Nanobody designs against a bacterial MbtH domain-containing protein

A methionine in a loop of the target, a bacterial MbtH domain-containing protein, marks one end of the site addressed here. From there the surface runs past a short helix to a group of strands lined with tryptophans and prolines. None of the binders described has been made or assayed, so every structure and outcome is a computed prediction.

Target sequence: MSWGDETTVFDVVINHEEQYSIWPSYKPIPEGWRAVGRQGPKAECLAYIDEVWTDMRPLSLRRAMEAREAGGDAPAAQ

Starting nanobody: QVQLAESGGGLVQPGGSLRLSCSASGGIFINFRGGWYRQAPGKQRELVASIVGLLIELTNYADSVKGRFTISRDNVEKRVYLEMNNLKPEDTAVYYCNARAGRRDYWGQGTQVTVSS

The two are predicted to dock like this:
């Protein structure tokens, strides 16, 4: 199945780990994902994701690493 | 420091198979938008295969490899693969893994694939 048709409209969707994907706009969004409010052709949705998803680590990993660093005195991530 | 690492290249006879693997160091997760490109000496680098999307998977292939090559990924292991079957001398090239994150393209150093008797 070709979802890359120039006429297909996609939603940009996000999950609880702040990871993004695209999803055909005519289908219900699956559990665990929500629309961010951006729609369009595949290329436009991917360009939007390029702009906004700059740290691709899952949120839980980011929080764990930030908590370790905020614990204070780790010398230089040495 | 963020780098992509390819493995699985080598010398193979015509009709043979290879599997290339790509992983990221330094926290890049290549699961969303990854791909394989190749460049033969004196030729332009060309797209071989791409994969995009976490929730839905969209794949694309160069016409010259359709039916012989398969891109796939393992979201648990954070790897992207290229299964290459029925290899031909024309497939000889350096193969590069690519990922796109934050409007940046990341590239590996490449792995040589040589198809020769």
């Amino acid at each position: 199945m070709s979802w890359g048709d120039e006429t297909t409209v996609f939603d940009v969707v996000i999950n609880h780990e702040e990871q993004y994907s695209i999803w055909p706009s005519y289908k219900p969004i699956p559990e665990g994902w929500r629309a961010v409010g951006r729609q369009g052709p595949k290329a436009e949705c991917l360009a939007y994701i390029d702009e906004v998803w700059t740290d691709m680590r899952p949120l839980s990993l980011r929080r764990a690493m930030e908590a370790r660093e905020a614990g204070g005195d780790a010398p230089a991530a040495q | 420091q963020v780098q992509l690492a390819e493995s699985g290249g080598g010398l193979v006879q015509p009709g043979g198979s290879l599997r290339l693997s790509c992983s990221a160091s330094g926290g890049i997760f290549i699961n969303f938008r990854g791909g394989w490109y190749r460049q033969a000496p004196g030729k332009q680098r060309e797209l071989v295969a791409s994969i995009v999307g976490l929730l839905i998977e969209l794949t694309n292939y160069a016409d010259s490899v359709k039916g012989r090559f398969t891109i796939s990924r393992d979201n648990v292991e954070k790897r992207v693969y290229l299964e290459m079957n029925n290899l031909k001398p024309e497939d000889t090239a350096v193969y590069y893994c690519n990922a796109r994150a934050g409007r940046r393209d990341y590239w590996g150093q490449g792995t040589q694939v040589t198809v020769s008797s």

Residues are numbered sequentially along each chain, not by an antibody scheme. In the starting model, CDR1 reaches from that methionine, M56, to the target's helix at L46, I49 and D50. CDR2 lies along the target's strand around S21, and CDR3 meets D50 and M56. All mutations are in the binder. Each design is built on and compared with the reference, the best design so far, which is initially the starting nanobody.

Design 1 carries L55Q in CDR2, where the leucine packs against the target's W23, P30 and W33 and makes a backbone hydrogen bond to its S21. The design ranks lower and has no reliable binding pose. A polar amide is probably a poor substitute for hydrocarbon among these rings.

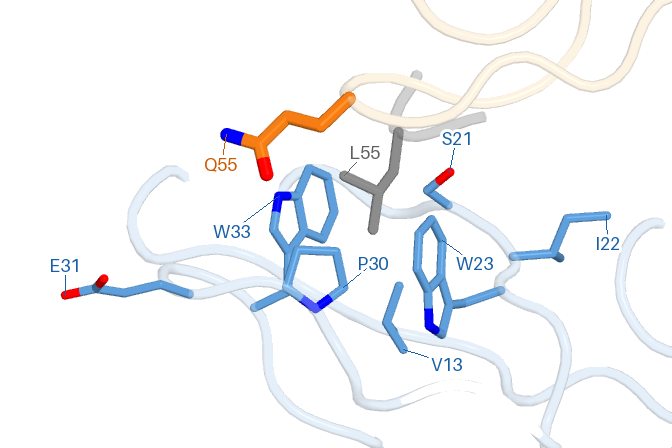
L55Q near the target's S21, W23, P30 and W33, with the old side chain in gray, the new in orange and target residues in blue. In every panel, a dashed line is a polar contact in that particular model; the text follows the consensus of the predictions, so the two can differ.

Design 2 combines I28W+R33K in CDR1. I28 has no persistent contact, while R33 lies against the target's L46 and forms a salt bridge with D50. The ranking is essentially unchanged. W28 reaches the target's M56 and R57, but K33 holds no contact, and the binder's L58 and R103 lose the target's W3 and D50, respectively. Gains and losses may cancel.

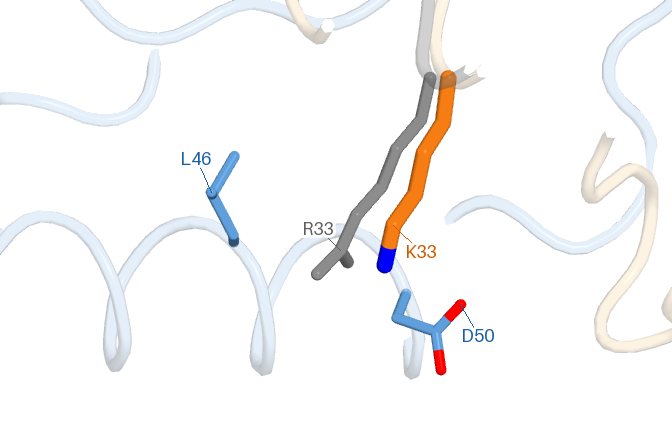
R33K beside the target's L46 and D50.

Design 3 is I28W+R33K+A101F+Y106W, adding changes in CDR3, where A101 touches the target's M56 and Y106 has no steady partner. It ranks higher and becomes the reference. F101 spreads over the target's W53, T54, D55 and M56, W28 covers M56, R57, P58 and L61, W106 touches M56, and K33 pairs with D50. The binder's F32 gives up M56, and R103 gives up D50. The comparison with design 2 points to the CDR3 pair, which plausibly helps enclose the methionine in aromatic rings.

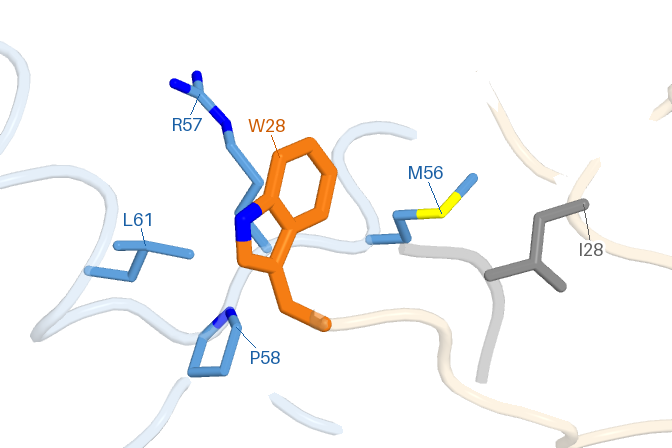
I28W with the target's M56, R57, P58 and L61, the old binder superposed on the new pose.

Design 4 introduces F101K+R103K. F101 covers the target's W53 through M56, whereas R103 now has no lasting contact. This design ranks far lower, and its placement on the target is uncertain. Putting a charge where a ring lay on tryptophan and methionine is the likelier cause, though the mutations are not separated.

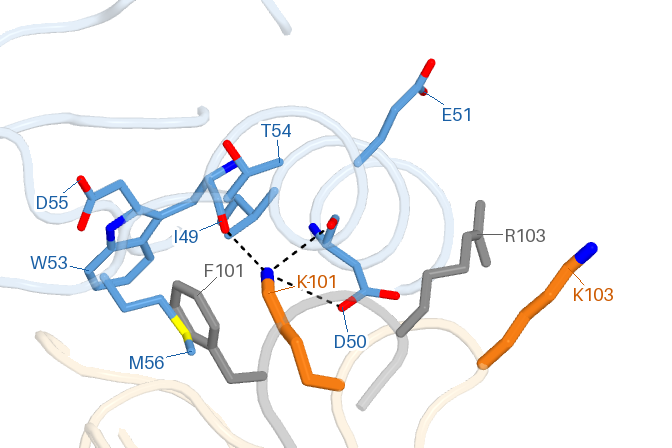
F101K+R103K near the target's D50, W53, T54, D55 and M56.

Design 5 makes W28I+K33R+R100K+F101A. W28 and F101 flank the target's M56, K33 pairs with its D50, and R100 is unengaged. The result ranks lower. R33 keeps the salt bridge and adds L46, but I28 touches only P58, A101 only M56, and K100 just grazes M56, which the binder's W106 no longer reaches. Reduced coverage of the methionine loop probably accounts for the decline.

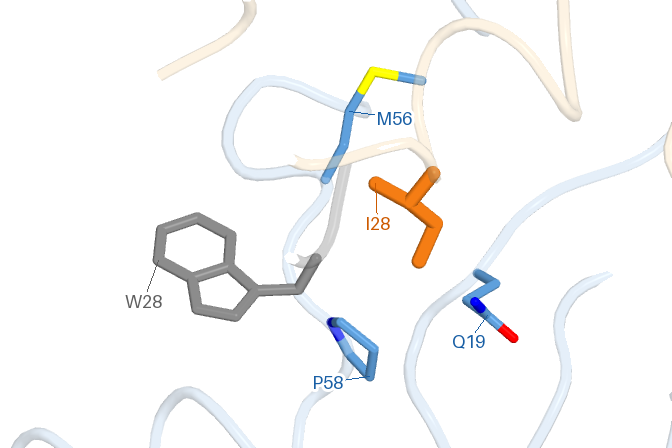
W28I with the target's M56 and P58, the old binder superposed on the new pose.

Design 6 tests W106F, at a CDR3 position that touches the target's M56. It ranks higher and takes over as the reference. F106 touches the same methionine, so the contacts do not explain the gain; the smaller ring may simply fit more easily.

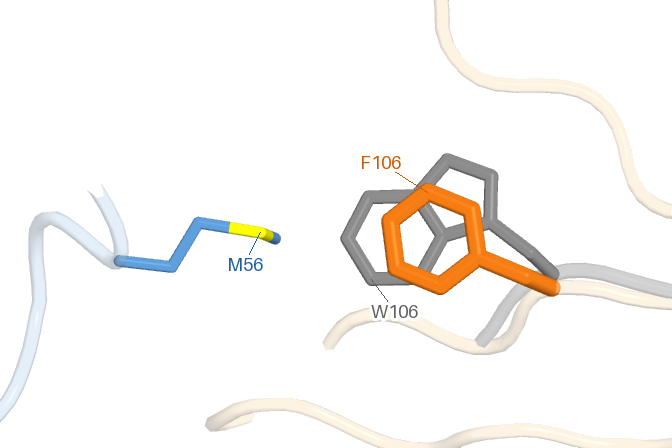
W106F beside the target's M56.

Design 7 has V52T in CDR2, where valine rests on L46 of the target's helix. This ranks lower. T52 still meets L46, while the binder's L58 loses the target's F10. Threonine is close to valine in shape, which suggests that a hydroxyl next to the leucine is the liability.

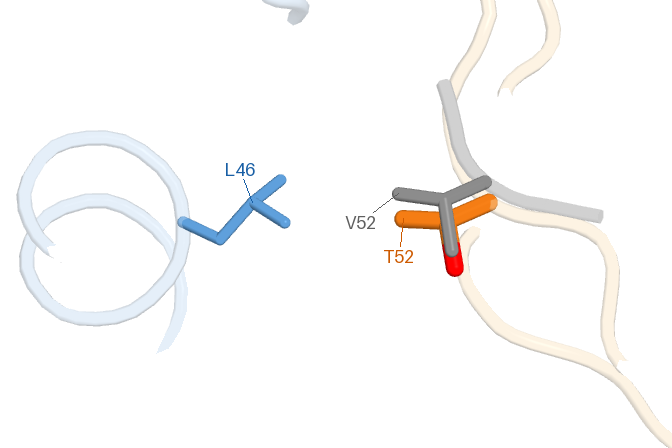
V52T beside the target's L46.

Design 8 combines W28Y+L58Q+F101G+R103H. W28 and F101 cover the target's methionine loop, L58 packs against its F10, I22 and K42, and R103 is free. The combination ranks far lower. Y28 retains only R57 and L61, G101 merely brushes T54 and M56, and Q58 keeps only K42, now with a hydrogen bond. H103 meets the target's E51 and T54, and R100 pairs with D50. Elsewhere the binder's L55 adds packing on S21, but L54 loses its hydrogen bond there, F29 loses M56 and I30 loses W53. The new polar contacts apparently cannot replace the lost nonpolar packing.

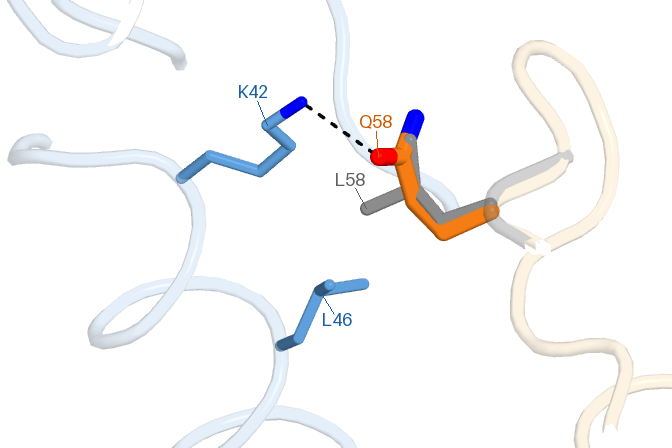
L58Q with the target's K42 and L46, the old binder superposed on the new pose.

Design 9 is W28G+K33R+L54G+L55G. W28 lies on the target's methionine loop and K33 pairs with D50. Both leucines hydrogen-bond through their backbones to the target's S21, with L54 packing on W53 and L55 on W23, P30 and W33. It ranks far lower, with no dependable pose. The glycines remove packing at both ends of the site and may also loosen CDR2.

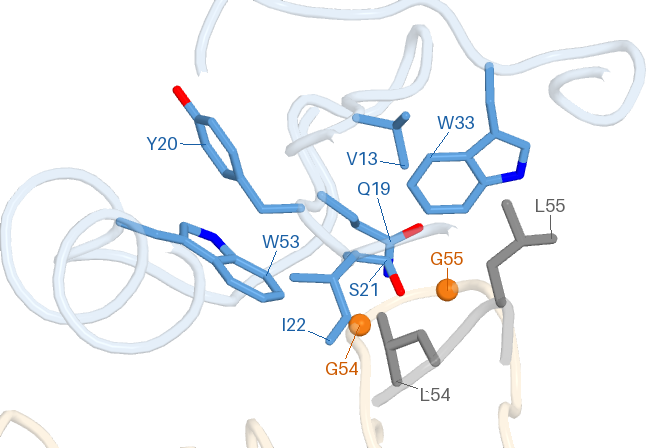
L54G+L55G near the target's Q19, S21, W33 and W53.

Design 10 carries K33R+G53H+L55M+F101Y. G53 sits just within reach of the target's S21, while K33, L55 and F101 engage its D50, its W23/P30/W33 cluster and its W53 through M56, respectively. The design ranks far lower and cannot be placed with confidence. Histidine may crowd the strand where glycine left room, but any of the other mutations could contribute.

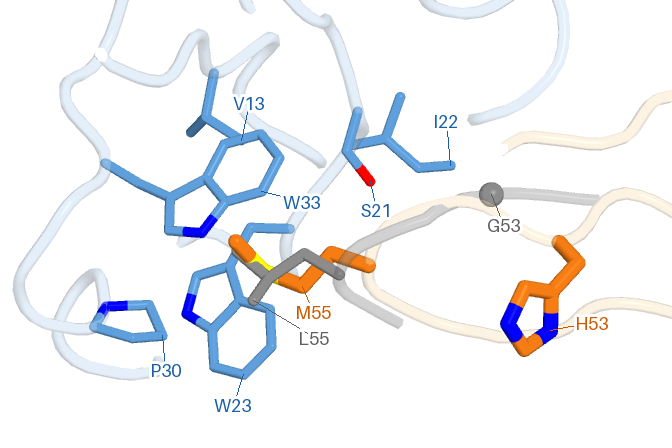
L55M+G53H near the target's S21, W23, P30 and W33.

Design 11 applies W28I+F101A to the rings on either side of the target's M56, which also reach R57, P58 and L61 in one direction and W53, T54 and D55 in the other. It ranks far lower. I28 makes no steady contact and A101 keeps only M56. The binder's F29 also loses M56, and its I30 and L54 lose the target's W53, suggesting that this pair of rings helps seat neighboring residues.

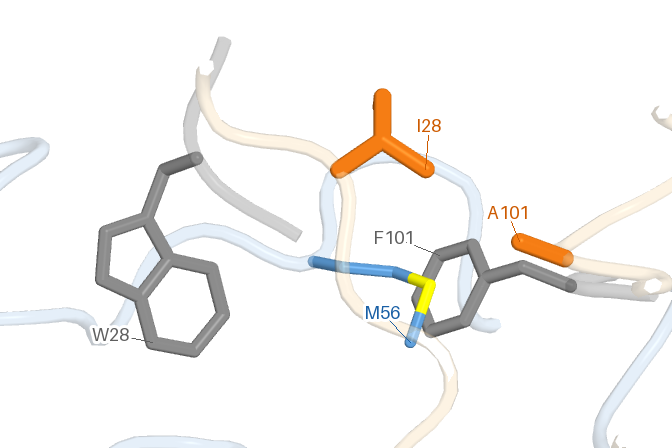
W28I+F101A around the target's M56, the old binder superposed on the new pose.

Design 12 introduces K33N+L55V+L58D+F101L. The original residues contact, in order, the target's D50, its W23/P30/W33 cluster and S21, its F10, I22 and K42, and its W53 through M56. The outcome is a far lower rank and no trustworthy pose. The design removes a salt bridge, brings a carboxylate to a largely nonpolar patch and replaces an aromatic ring, so no single cause can be assigned.

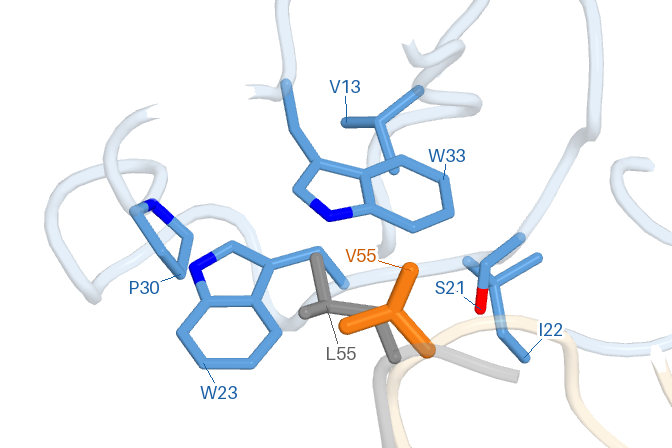
L55V near the target's S21, W23, P30 and W33, the variant superposed on the reference pose.

Design 13 pairs N31F+L55V. N31 in CDR1 has no steady contact, and L55 occupies the target's W23/P30/W33 cluster while bonding to S21. The pair ranks higher and becomes the reference. V55 preserves those interactions and adds packing on S21, whereas F31 has no steady contact either. A compact, beta-branched side chain may suit this position beside a strand, though an indirect effect of F31 cannot be excluded. Valine alone is thus unlikely to explain design 12.

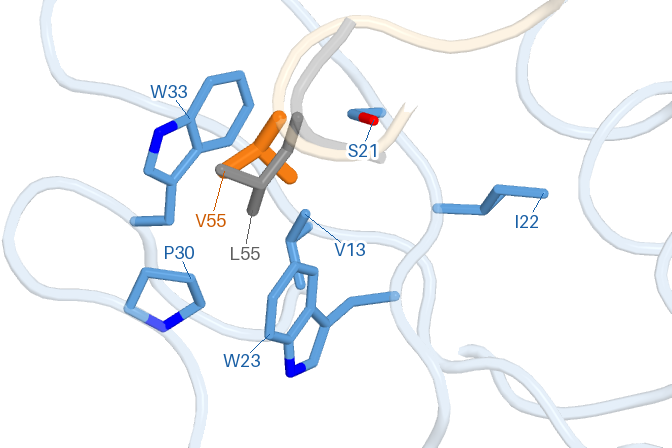
L55V with the target's S21, W23, P30 and W33.

Design 14 makes W28I+L54G+V55P+F101A. W28 and F101 flank the target's M56. L54 now packs on the target's Q19, W33 and W53, V55 sits in the ring cluster, and both bond to S21. It ranks far lower, and the pose is unresolved. Besides repeating the mutations of design 11, it strips away a leucine side chain and adds proline, which lacks a backbone NH and may disturb pairing with the strand.

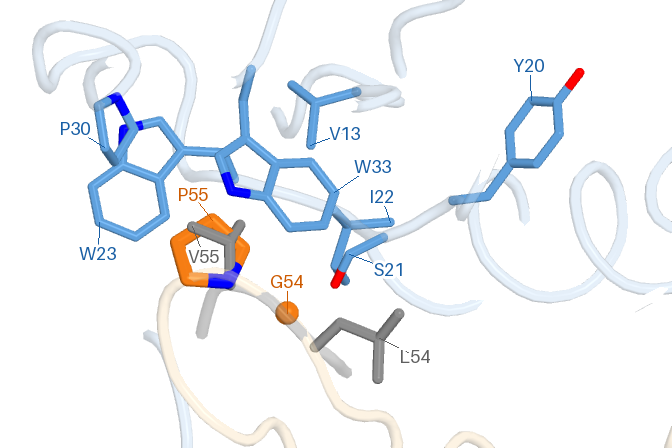
V55P+L54G near the target's S21, W23, P30 and W33.

Design 15 tests I30F+F32L in CDR1. I30 touches the target's W53 and M56, and F32 lies against L46, I49 and W53. This exchange ranks far lower and gives no reliable pose. Both replacements are hydrophobic, so shape probably matters here: one side chain may be too bulky, or the other too small to span the helix face.

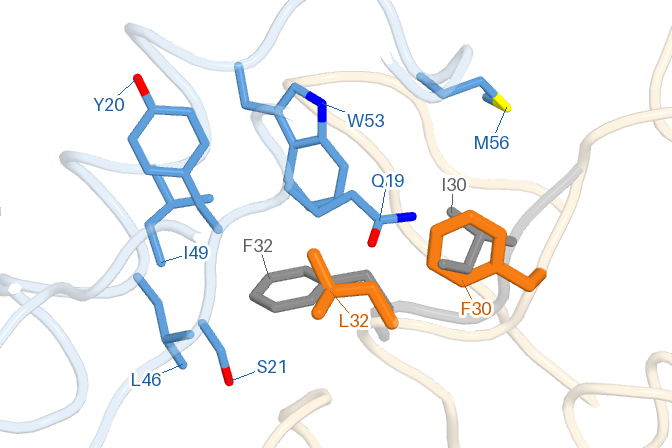
F32L+I30F near the target's L46, I49, W53 and M56.

Design 16 combines F29L+F32L+V55I+F101Y. F29 touches the target's M56, F32 its L46, I49 and W53, V55 its S21 and ring cluster, and F101 its W53 through M56. The design ranks far lower. L29 keeps M56, but L32 leaves the helix for S21 while retaining W53. I55 stays in the cluster without the S21 hydrogen bond, and Y101 keeps only W53 and M56. The binder's L54 trades W53 for packing on S21, I30 loses M56, and L58 loses I22. Individually conservative changes appear to add up to a poorer fit.

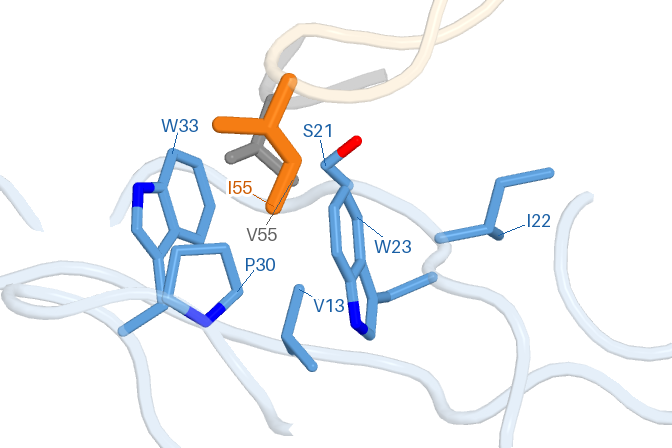
V55I with the target's S21, W23, P30 and W33.

Design 17 carries only F101V, at the ring covering the target's W53, T54, D55 and M56. It ranks lower. V101 reaches M56 alone, and a new contact between the binder's L58 and the target's W3 does not make up the difference. This isolated change supports a role for phenylalanine, probably because a broad side chain is needed to span the loop.

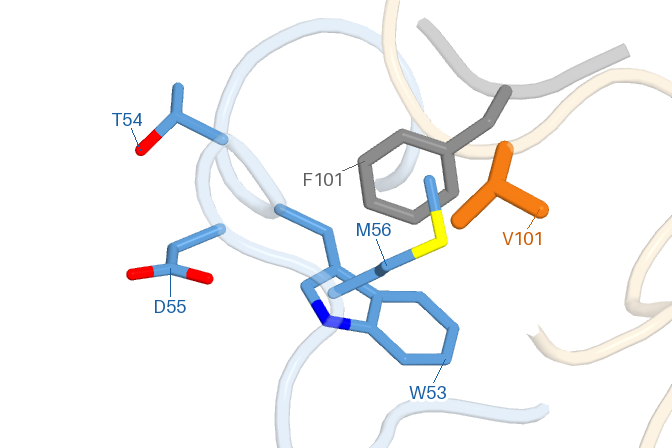
F101V with the target's W53, T54, D55 and M56.

Design 18 is W28M+L54V+V55S+G102K. W28 covers the target's M56, R57, P58 and L61, L54 and V55 bond to its S21 and pack among its tryptophans, and G102 lightly touches D50. It ranks far lower, without a credible pose. Lysine could in principle pair with D50, but any such benefit is presumably outweighed by losing a ring and placing smaller or more polar residues in CDR2.

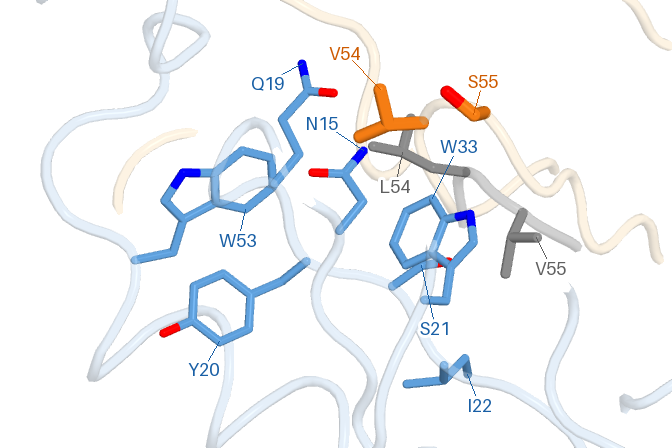
L54V+V55S near the target's Q19, S21, W33 and W53.

The best design overall is design 13, which carries I28W+N31F+R33K+L55V+A101F+Y106F. It ranks far higher than the starting nanobody, and its interface is predicted with confidence.

Final nanobody: QVQLAESGGGLVQPGGSLRLSCSASGGWFIFFKGGWYRQAPGKQRELVASIVGLVIELTNYADSVKGRFTISRDNVEKRVYLEMNNLKPEDTAVYYCNARFGRRDFWGQGTQVTVSS

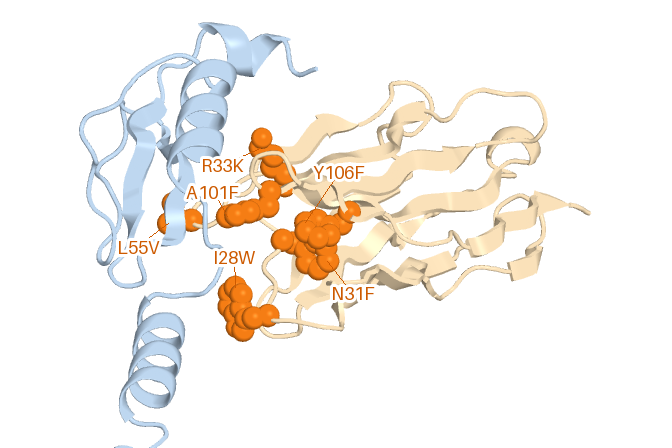
The final complex, with the target in pale blue, the binder in pale orange and side chains that differ from the start as orange spheres.

The predictions favor a largely hydrophobic binder that covers both ends of this site. Around the target's M56 they favor broad aromatic side chains, with binder F101 reaching toward W53 and W28 toward P58 and L61, supported by F29 and I30. The evidence is most direct for F101. At binder position 106, phenylalanine is preferred to tryptophan, although it has no steady contact in the final model. Along the target's helix, the favored arrangement is binder F32 against L46, I49 and W53, a nonpolar V52 against L46, and a positive charge at position 33 opposite D50, with no clear preference between lysine and arginine.

Along the target's strand, the predictions favor backbone hydrogen bonds from binder L54 and V55 to S21, with aliphatic side chains packed against the surrounding rings. Binder I56 and L58 extend this packing over the target's F10, I22, W23 and P24. Changes to avoid are polar residues at binder positions 52 and 55 and a small side chain at 101. Less certainly, since they appear only in combinations, the predictions also disfavor a charge at 101, polar residues at 58, glycine or proline at 54 and 55, bulk at 53, and leucine in place of F32.